The surface this binder covers is a patchwork of strands and loops on a Pseudomonas carbonic anhydrase, where hydrophobic side chains lie among charged and polar ones. The binder is a 63-residue miniprotein with two helices. Everything we will see, structures and outcomes alike, is a model's prediction, plausible but untested by experiment.

Here is the target: MRSYYLGITLLAIGLGPVTAAPSNPPHWSYTSPSGPDEWGDLHDTHALCNTGTQQSPINIKANTQGDLPTLDLQYPAGPAVVKHNGHTLEVTLKTAGYMTLPSGTYDFVQMHFHAPAEMQIEGHKYPFSAHLVHRDAAGNLAVIALLFNVGEKNKTLAPLFSNMPRHEGDSVALNNLDLKSLFPAKQDYFTFMGSLTTPPCTEGVRWQVLKVPGTISKKQLNDFKQLFPMNARPIQPTNDRPVKLGG

And here is the starting binder: MKSKSSDFEEEREIKDELAEIHYRLKKELAILKKKSPDDGDSPAIKEIEKLIKKVMGMIVEFL

Folding the sequences together gives this model.
Amino acid sequence: MRSYYLGITLLAIGLGPVTAAPSNPPHWSYTSPSGPDEWGDLHDTHALCNTGTQQSPINIKANTQGDLPTLDLQYPAGPAVVKHNGHTLEVTLKTAGYMTLPSGTYDFVQMHFHAPAEMQIEGHKYPFSAHLVHRDAAGNLAVIALLFNVGEKNKTLAPLFSNMPRHEGDSVALNNLDLKSLFPAKQDYFTFMGSLTTPPCTEGVRWQVLKVPGTISKKQLNDFKQLFPMNARPIQPTNDRPVKLGG
Amino acid sequence: MKSKSSDFEEEREIKDELAEIHYRLKKELAILKKKSPDDGDSPAIKEIEKLIKKVMGMIVEFL
Repeated sequence: MRSYYLGITLLAIGLGPVTAAPSNPPHWSYTSPSGPDEWGDLHDTHALCNTGTQQSPINIKANTQGDLPTLDLQYPAGPAVVKHNGHTLEVTLKTAGYMTLPSGTYDFVQMHFHAPAEMQIEGHKYPFSAHLVHRDAAGNLAVIALLFNVGEKNKTLAPLFSNMPRHEGDSVALNNLDLKSLFPAKQDYFTFMGSLTTPPCTEGVRWQVLKVPGTISKKQLNDFKQLFPMNARPIQPTNDRPVKLGG
Repeated sequence: MKSKSSDFEEEREIKDELAEIHYRLKKELAILKKKSPDDGDSPAIKEIEKLIKKVMGMIVEFL
């Protein structure tokens, strides 16, 4: 099922077939010689990592105050799968939720993590972040970033940190994950247009970065860093992008 | 190792194919826009933009 869309898409627009043999292109990583500075040179498909003008992450400095709606988040608590994909832990839900923005309804796709957090706020750096990736019916992307300081144990993520898949390709099931419990009561957030923070660095991503951080314990952070000592892309130029604060 | 399977290698292949399609669609869009800078509403441009969004949506399943 997964591959048949690719052949049809290329034929329909007159592109030649994608070169056929499965290959292992050079793996990107977070360390030289395949780290963030080299991503755009590893493969033509990663060229936006060098050439994109709306890249993420950024150092957030709001330049517009707005009356943004409260985030309308609908994440049913329930079974989840955690996958080690080689560069982070990726979480999917058996029953996907969604969020609603003025721009439309976006279905939840997956959550993943970075240590340290990739986004900065007014130069402030955070030791950990979660990115909740969403997609609308047209394929437009919206990502929520949650930032975390070291502090109290995060009860929502505790089952994940206690039983992480340890090797690339491994998966672990969680019986009950309640994503909504990760969110602070105050939902003030920054919003701006950006990109995926990993290759292919695809632009057109609508970001919502929560202003109020949550917490994870030092042990939770250290356990994640045993698998991923550093998996954060450096901040990228804002190029005068509008960055709005609201809530 | 039951969780690490041929399915994982297949997913990696799909990631690479989607990234290639995205790259080629972006190049074709740039060519079309360069040929017709005042015709942003052309059916060809709109269809390629639609396909780019669909491919972007697929990429995030395999990040």

Substitutions always refer to the binder, and each candidate is compared with the parent sequence, the best design up to that point.

We begin with M1L, at the binder's N-terminus, where the methionine just grazes the target's D170. After M1L, the binder is predicted to hold on about as tightly as the parent sequence does. Leucine finds no lasting partner, so this tip probably contributes little. We keep methionine.

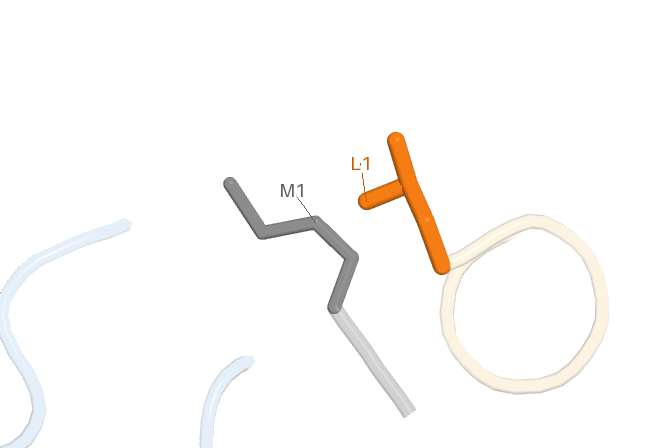
M1L, with no target residue near enough to draw; in the close-ups, old side chains are gray, new ones orange and target residues blue. In every panel, a dashed line is a polar contact in that particular model; the discussion ignores those that don't recur across predictions.

Next is R12K, in the first helix. The arginine rests against the target's H27, hydrogen-bonds to it and forms a salt bridge with E168. With lysine, modelled binding is much like the parent's. The salt bridge survives while the H27 contacts go, as does the contact between binder I59 and target P200. None of these losses seems costly, but arginine stays.

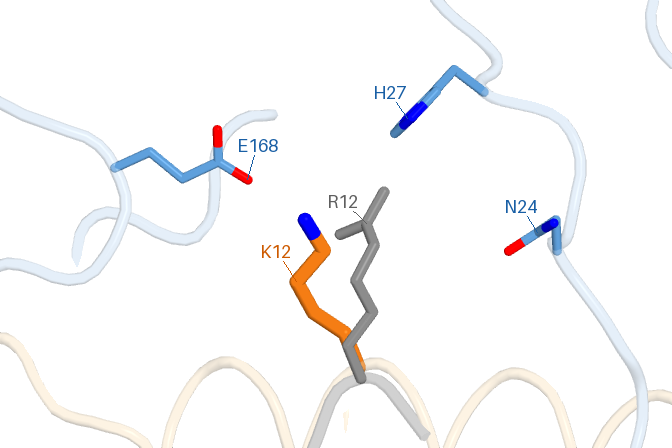
R12K with target N24, H27 and E168.

Now take K54R+M56F+G57A+E61T, all in the second helix. K54 brushes the target's A137 and A138, and M56 lies against L141, T202 and G204. G57 makes a backbone hydrogen bond with target R135, while E61 leans on that arginine and pairs with its charge. This combination appears strongly unfavorable to predicted binding, and we drop it. The model cannot place the binder reliably. Larger side chains may crowd the site, and threonine cannot form a salt bridge, but we cannot separate these effects.

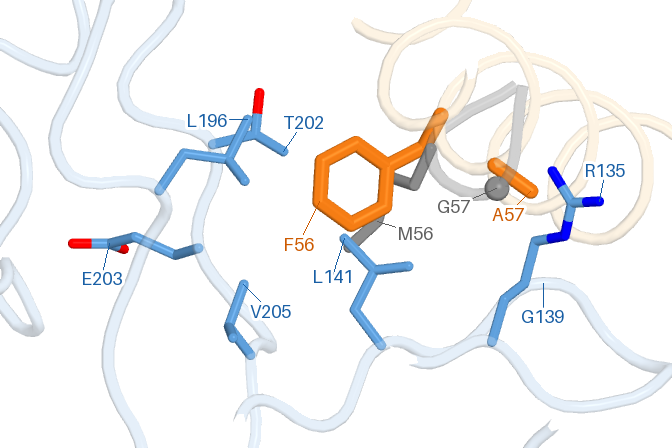
M56F and G57A among target residues including R135, L141, L196 and T202.

In K53R+E61R, we replace a lysine lying against the target's G139 and N140, along with the glutamate paired with R135. The binder is now expected to hold on more loosely than the parent sequence does, and it is set aside. Its pose is again uncertain. Putting a positive charge opposite the target's arginine is a plausible cause, though K53R comes with it.

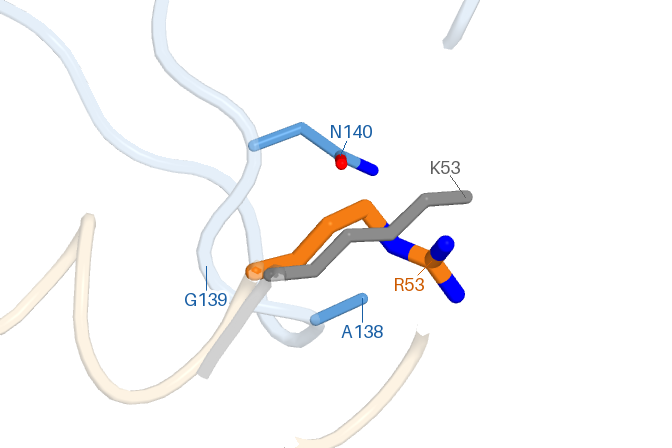
K53R beside target A138, G139 and N140.

Consider Y23D+E61H+L63M. Y23, in the first helix, sits against target D44 and T45, and E61 pairs with R135. The terminal L63 touches target L196 and makes a backbone hydrogen bond with N85. This candidate is predicted to bind far more loosely, with no dependable pose, so the parent stands. Aspartate could be repelled by D44, and histidine lacks glutamate's negative charge. Notice that all three setbacks remove E61, although never on its own.

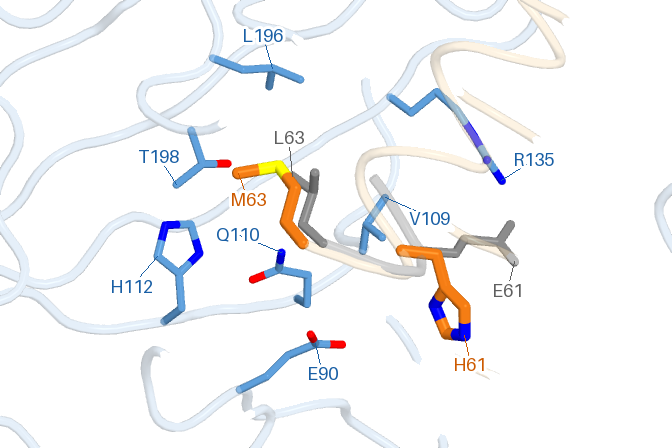
L63M and E61H near target residues including Q110, R135 and L196.

E28L changes a first-helix glutamate that has no regular contact with the target. It seems favorable to computed binding, and gives us a new parent sequence. Leucine has no regular contact either. Elsewhere, binder V60 gains target L196, while binder I14 and L18 lose target R2 and L6. Leucine may steady the binder's own fold, but the contacts offer no clear explanation.

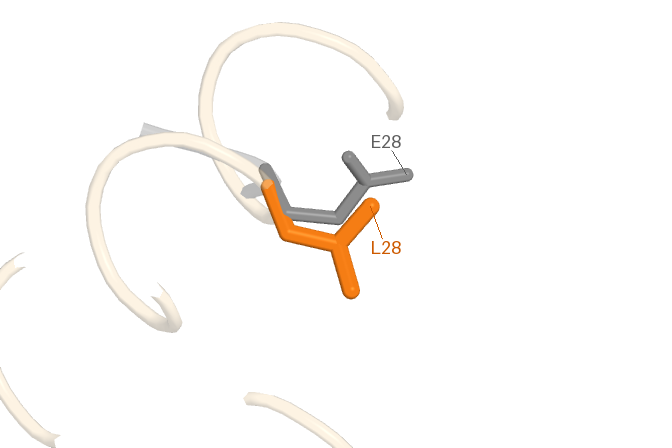
E28L, with no target residue within drawing range.

With D16N, we remove the charge from a first-helix residue that rests on the target's P25. The predicted hold is about as tight as the parent's. Asparagine, similar in shape, rests on the same proline, which suggests the charge matters little. Aspartate remains.

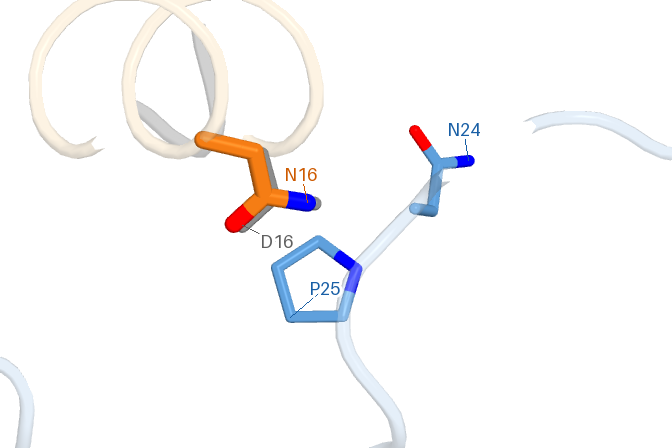
D16N next to target N24 and P25.

F8Y+H22E+K35A works along the first helix. F8 lies across the target's N85, E168 and G169, H22 touches T202, and K35 has no settled partner. In the model, this candidate binds just like the parent sequence, and is not kept. Tyrosine hydrogen-bonds to E168, glutamate does so to T202, and alanine remains unengaged. Binder L63 gains a backbone hydrogen bond with target H87, while V60 loses L196. The new hydrogen bonds may simply replace ones with water.

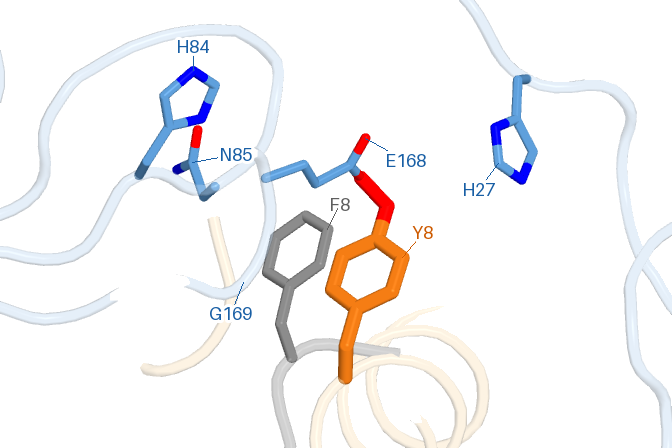
F8Y with target H27, H84, N85, E168 and G169.

In K4P+F8Y+S42D, the same phenylalanine changes along with K4, which skims target G169 from the start of the first helix, and S42, a loop residue with no stable target contact. The set appears unfavorable to predicted binding, and we leave it behind. Tyrosine keeps the ring's contacts and hydrogen-bonds to E168 and the N85 backbone. Neither proline nor aspartate engages the target, and V60 loses L196, as it did without penalty a moment ago. The contacts do not account for the decline.

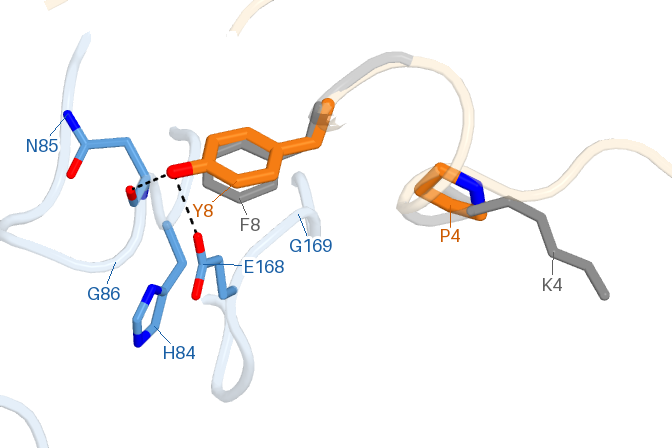
F8Y and K4P, shown with target H84, N85, G86, E168 and G169.

F8Y+A19V pairs that ring substitution with one at a first-helix alanine resting on target T45. Afterward, the binder is predicted to hold on more tightly, and both substitutions enter the parent sequence. Tyrosine again hydrogen-bonds to E168, and V60 again loses L196. Valine keeps T45 and also reaches the target's P200, plausibly filling space that alanine leaves open. Given tyrosine's mixed history, valine is an attractive explanation, but we never see it alone.

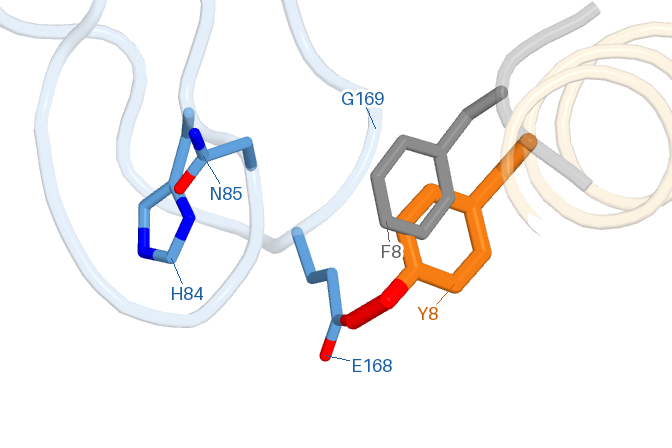
F8Y facing target H84, N85, E168 and G169.

K35A+M56A shortens the unengaged lysine and the methionine, which now lies against target L141, L196 and T202. Computed binding matches the parent's, so neither is adopted here. Position 35 stays free, and A56 only grazes L141 and T202. Binder H22 loses T202, while V60 regains L196, perhaps making up for the missing bulk.

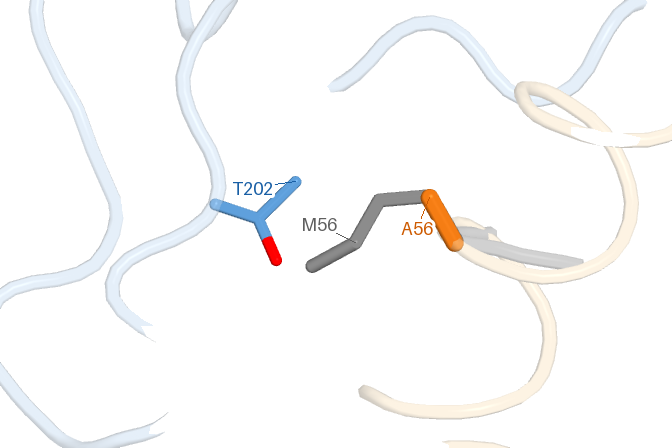
M56A near target T202, with the old binder overlaid on the new pose.

Then comes K2R+K4P+K26L+M56A. K2, in the N-terminal loop, has no persistent partner, and K4 skims the target from H167 to D170. K26, in the first helix, just reaches target L48, and M56 has the contacts we just saw. Together they seem favorable to predicted binding, and all four go forward. The new arginine stays free, proline brushes G169, and alanine grazes L141 and T202. L26 settles against L48, a natural hydrophobic pairing that may help. Binder R12, I59 and V60 also regain E168, P200 and L196 respectively, so the credit is hard to divide. Evidently K4P can be tolerated, which casts some suspicion on S42D in the earlier decline.

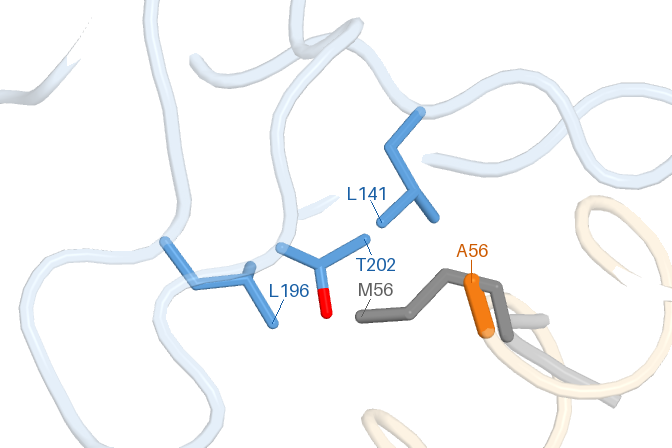
M56A with target L141, L196 and T202.

Y8F+R12Q removes the hydroxyl that bonds to target E168 and the N85 backbone, plus the arginine that engages H27 and E168. The binder is expected to hold on about as tightly as before, and the parent stays. Phenylalanine still covers N85, E168 and G169, while glutamine finds no steady partner. These polar links therefore look dispensable, at least with the ring in place.

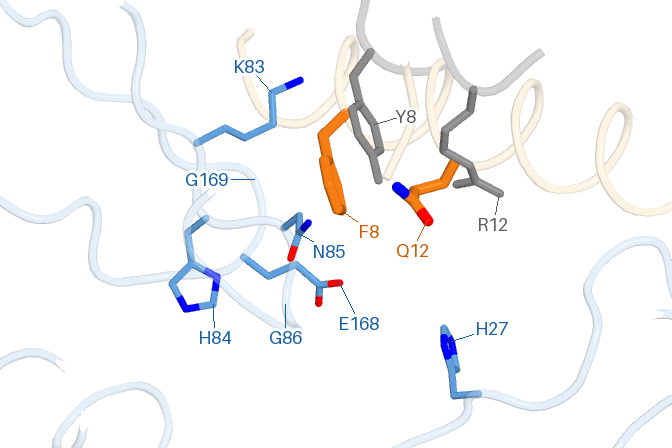
Y8F and R12Q among target residues including H27, N85, E168 and G169.

Turn to K50F+K53R+L63M. In the second helix, K50 brushes target A138, while K53 lies against G139 and N140 and hydrogen-bonds to the latter. L63 now rests on N85. Predicted binding is just like the parent's, and we keep none of them. Phenylalanine settles on A138, arginine preserves the N140 hydrogen bond, and methionine makes a backbone hydrogen bond with N85. Since K53R and L63M are tolerated here, their earlier setbacks more likely came from replacing E61, or in one case Y23, although the parent has changed since.

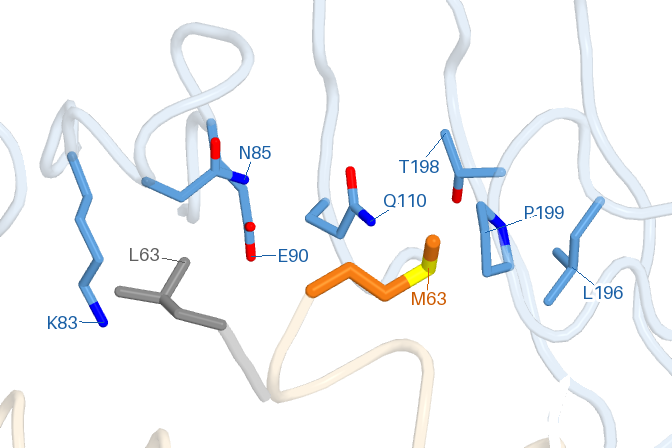
L63M near target residues including N85, Q110, L196 and P199.

E9Q+K15L+D38N removes two charges from the first helix and one from the connecting loop, none in regular contact with the target. The combination appears favorable to computed binding and becomes the parent sequence. The replacements make no regular contacts either, so any benefit is presumably indirect, perhaps through the binder's fold or charge distribution.

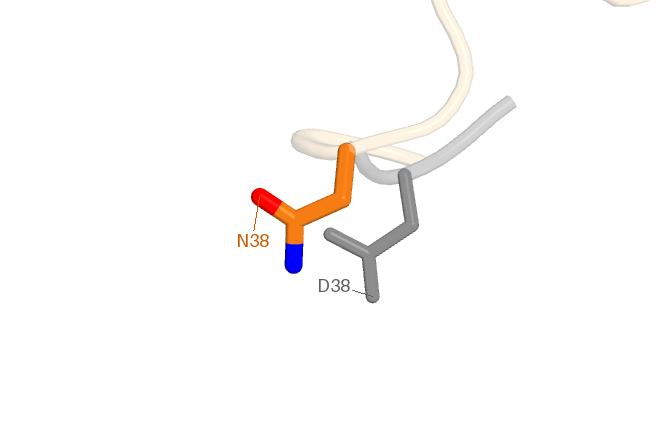
D38N, with no target residue close enough to show.

That gives us the best design overall, carrying K2R+K4P+F8Y+E9Q+K15L+A19V+K26L+E28L+D38N+M56A. It is predicted to bind far better than the starting binder, with a confidently modelled interface.

Its sequence is: MRSPSSDYQEEREILDELVEIHYRLLKLLAILKKKSPNDGDSPAIKEIEKLIKKVAGMIVEFL

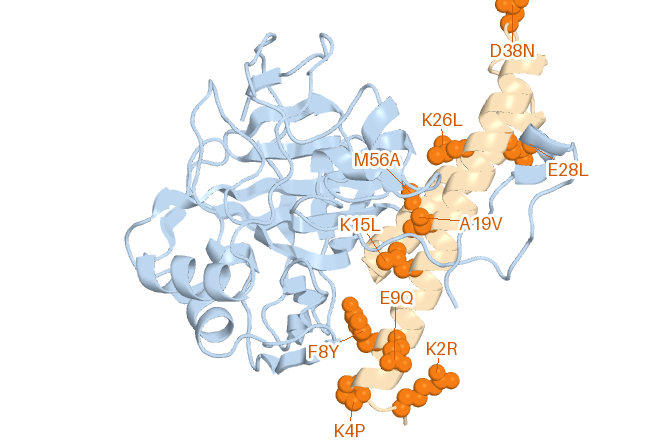
The final complex, with the target pale blue, the binder pale orange and side chains that differ from the start as orange spheres.

So what does this target want? On the second helix, the predictions favor glutamate at 61 and glycine at 57, both engaging target R135. Binder V60 sits among the target's V109, V133, L141 and L196, with I59 on P200. Neither is ever varied, but their surroundings suggest keeping them hydrophobic. Alanine suffices at 56, and lysine or arginine at 53 can hydrogen-bond to target N140.

On the first helix, the predictions favor valine at 19 against target T45 and P200, leucine at 26 against L48, and tyrosine at 23 over D44 and T45. Either phenylalanine or tyrosine at 8 covers target N85, E168 and G169, and the unvaried E11 pairs with target K83. Leucine at 28 is favored even without a steady target contact.

The predictions argue against combinations that give up E61, add bulk at 56 and 57, or put aspartate at 23 or 42, though none of these changes is tried alone. Extra hydrogen bonds, meanwhile, are no guarantee of tighter predicted binding.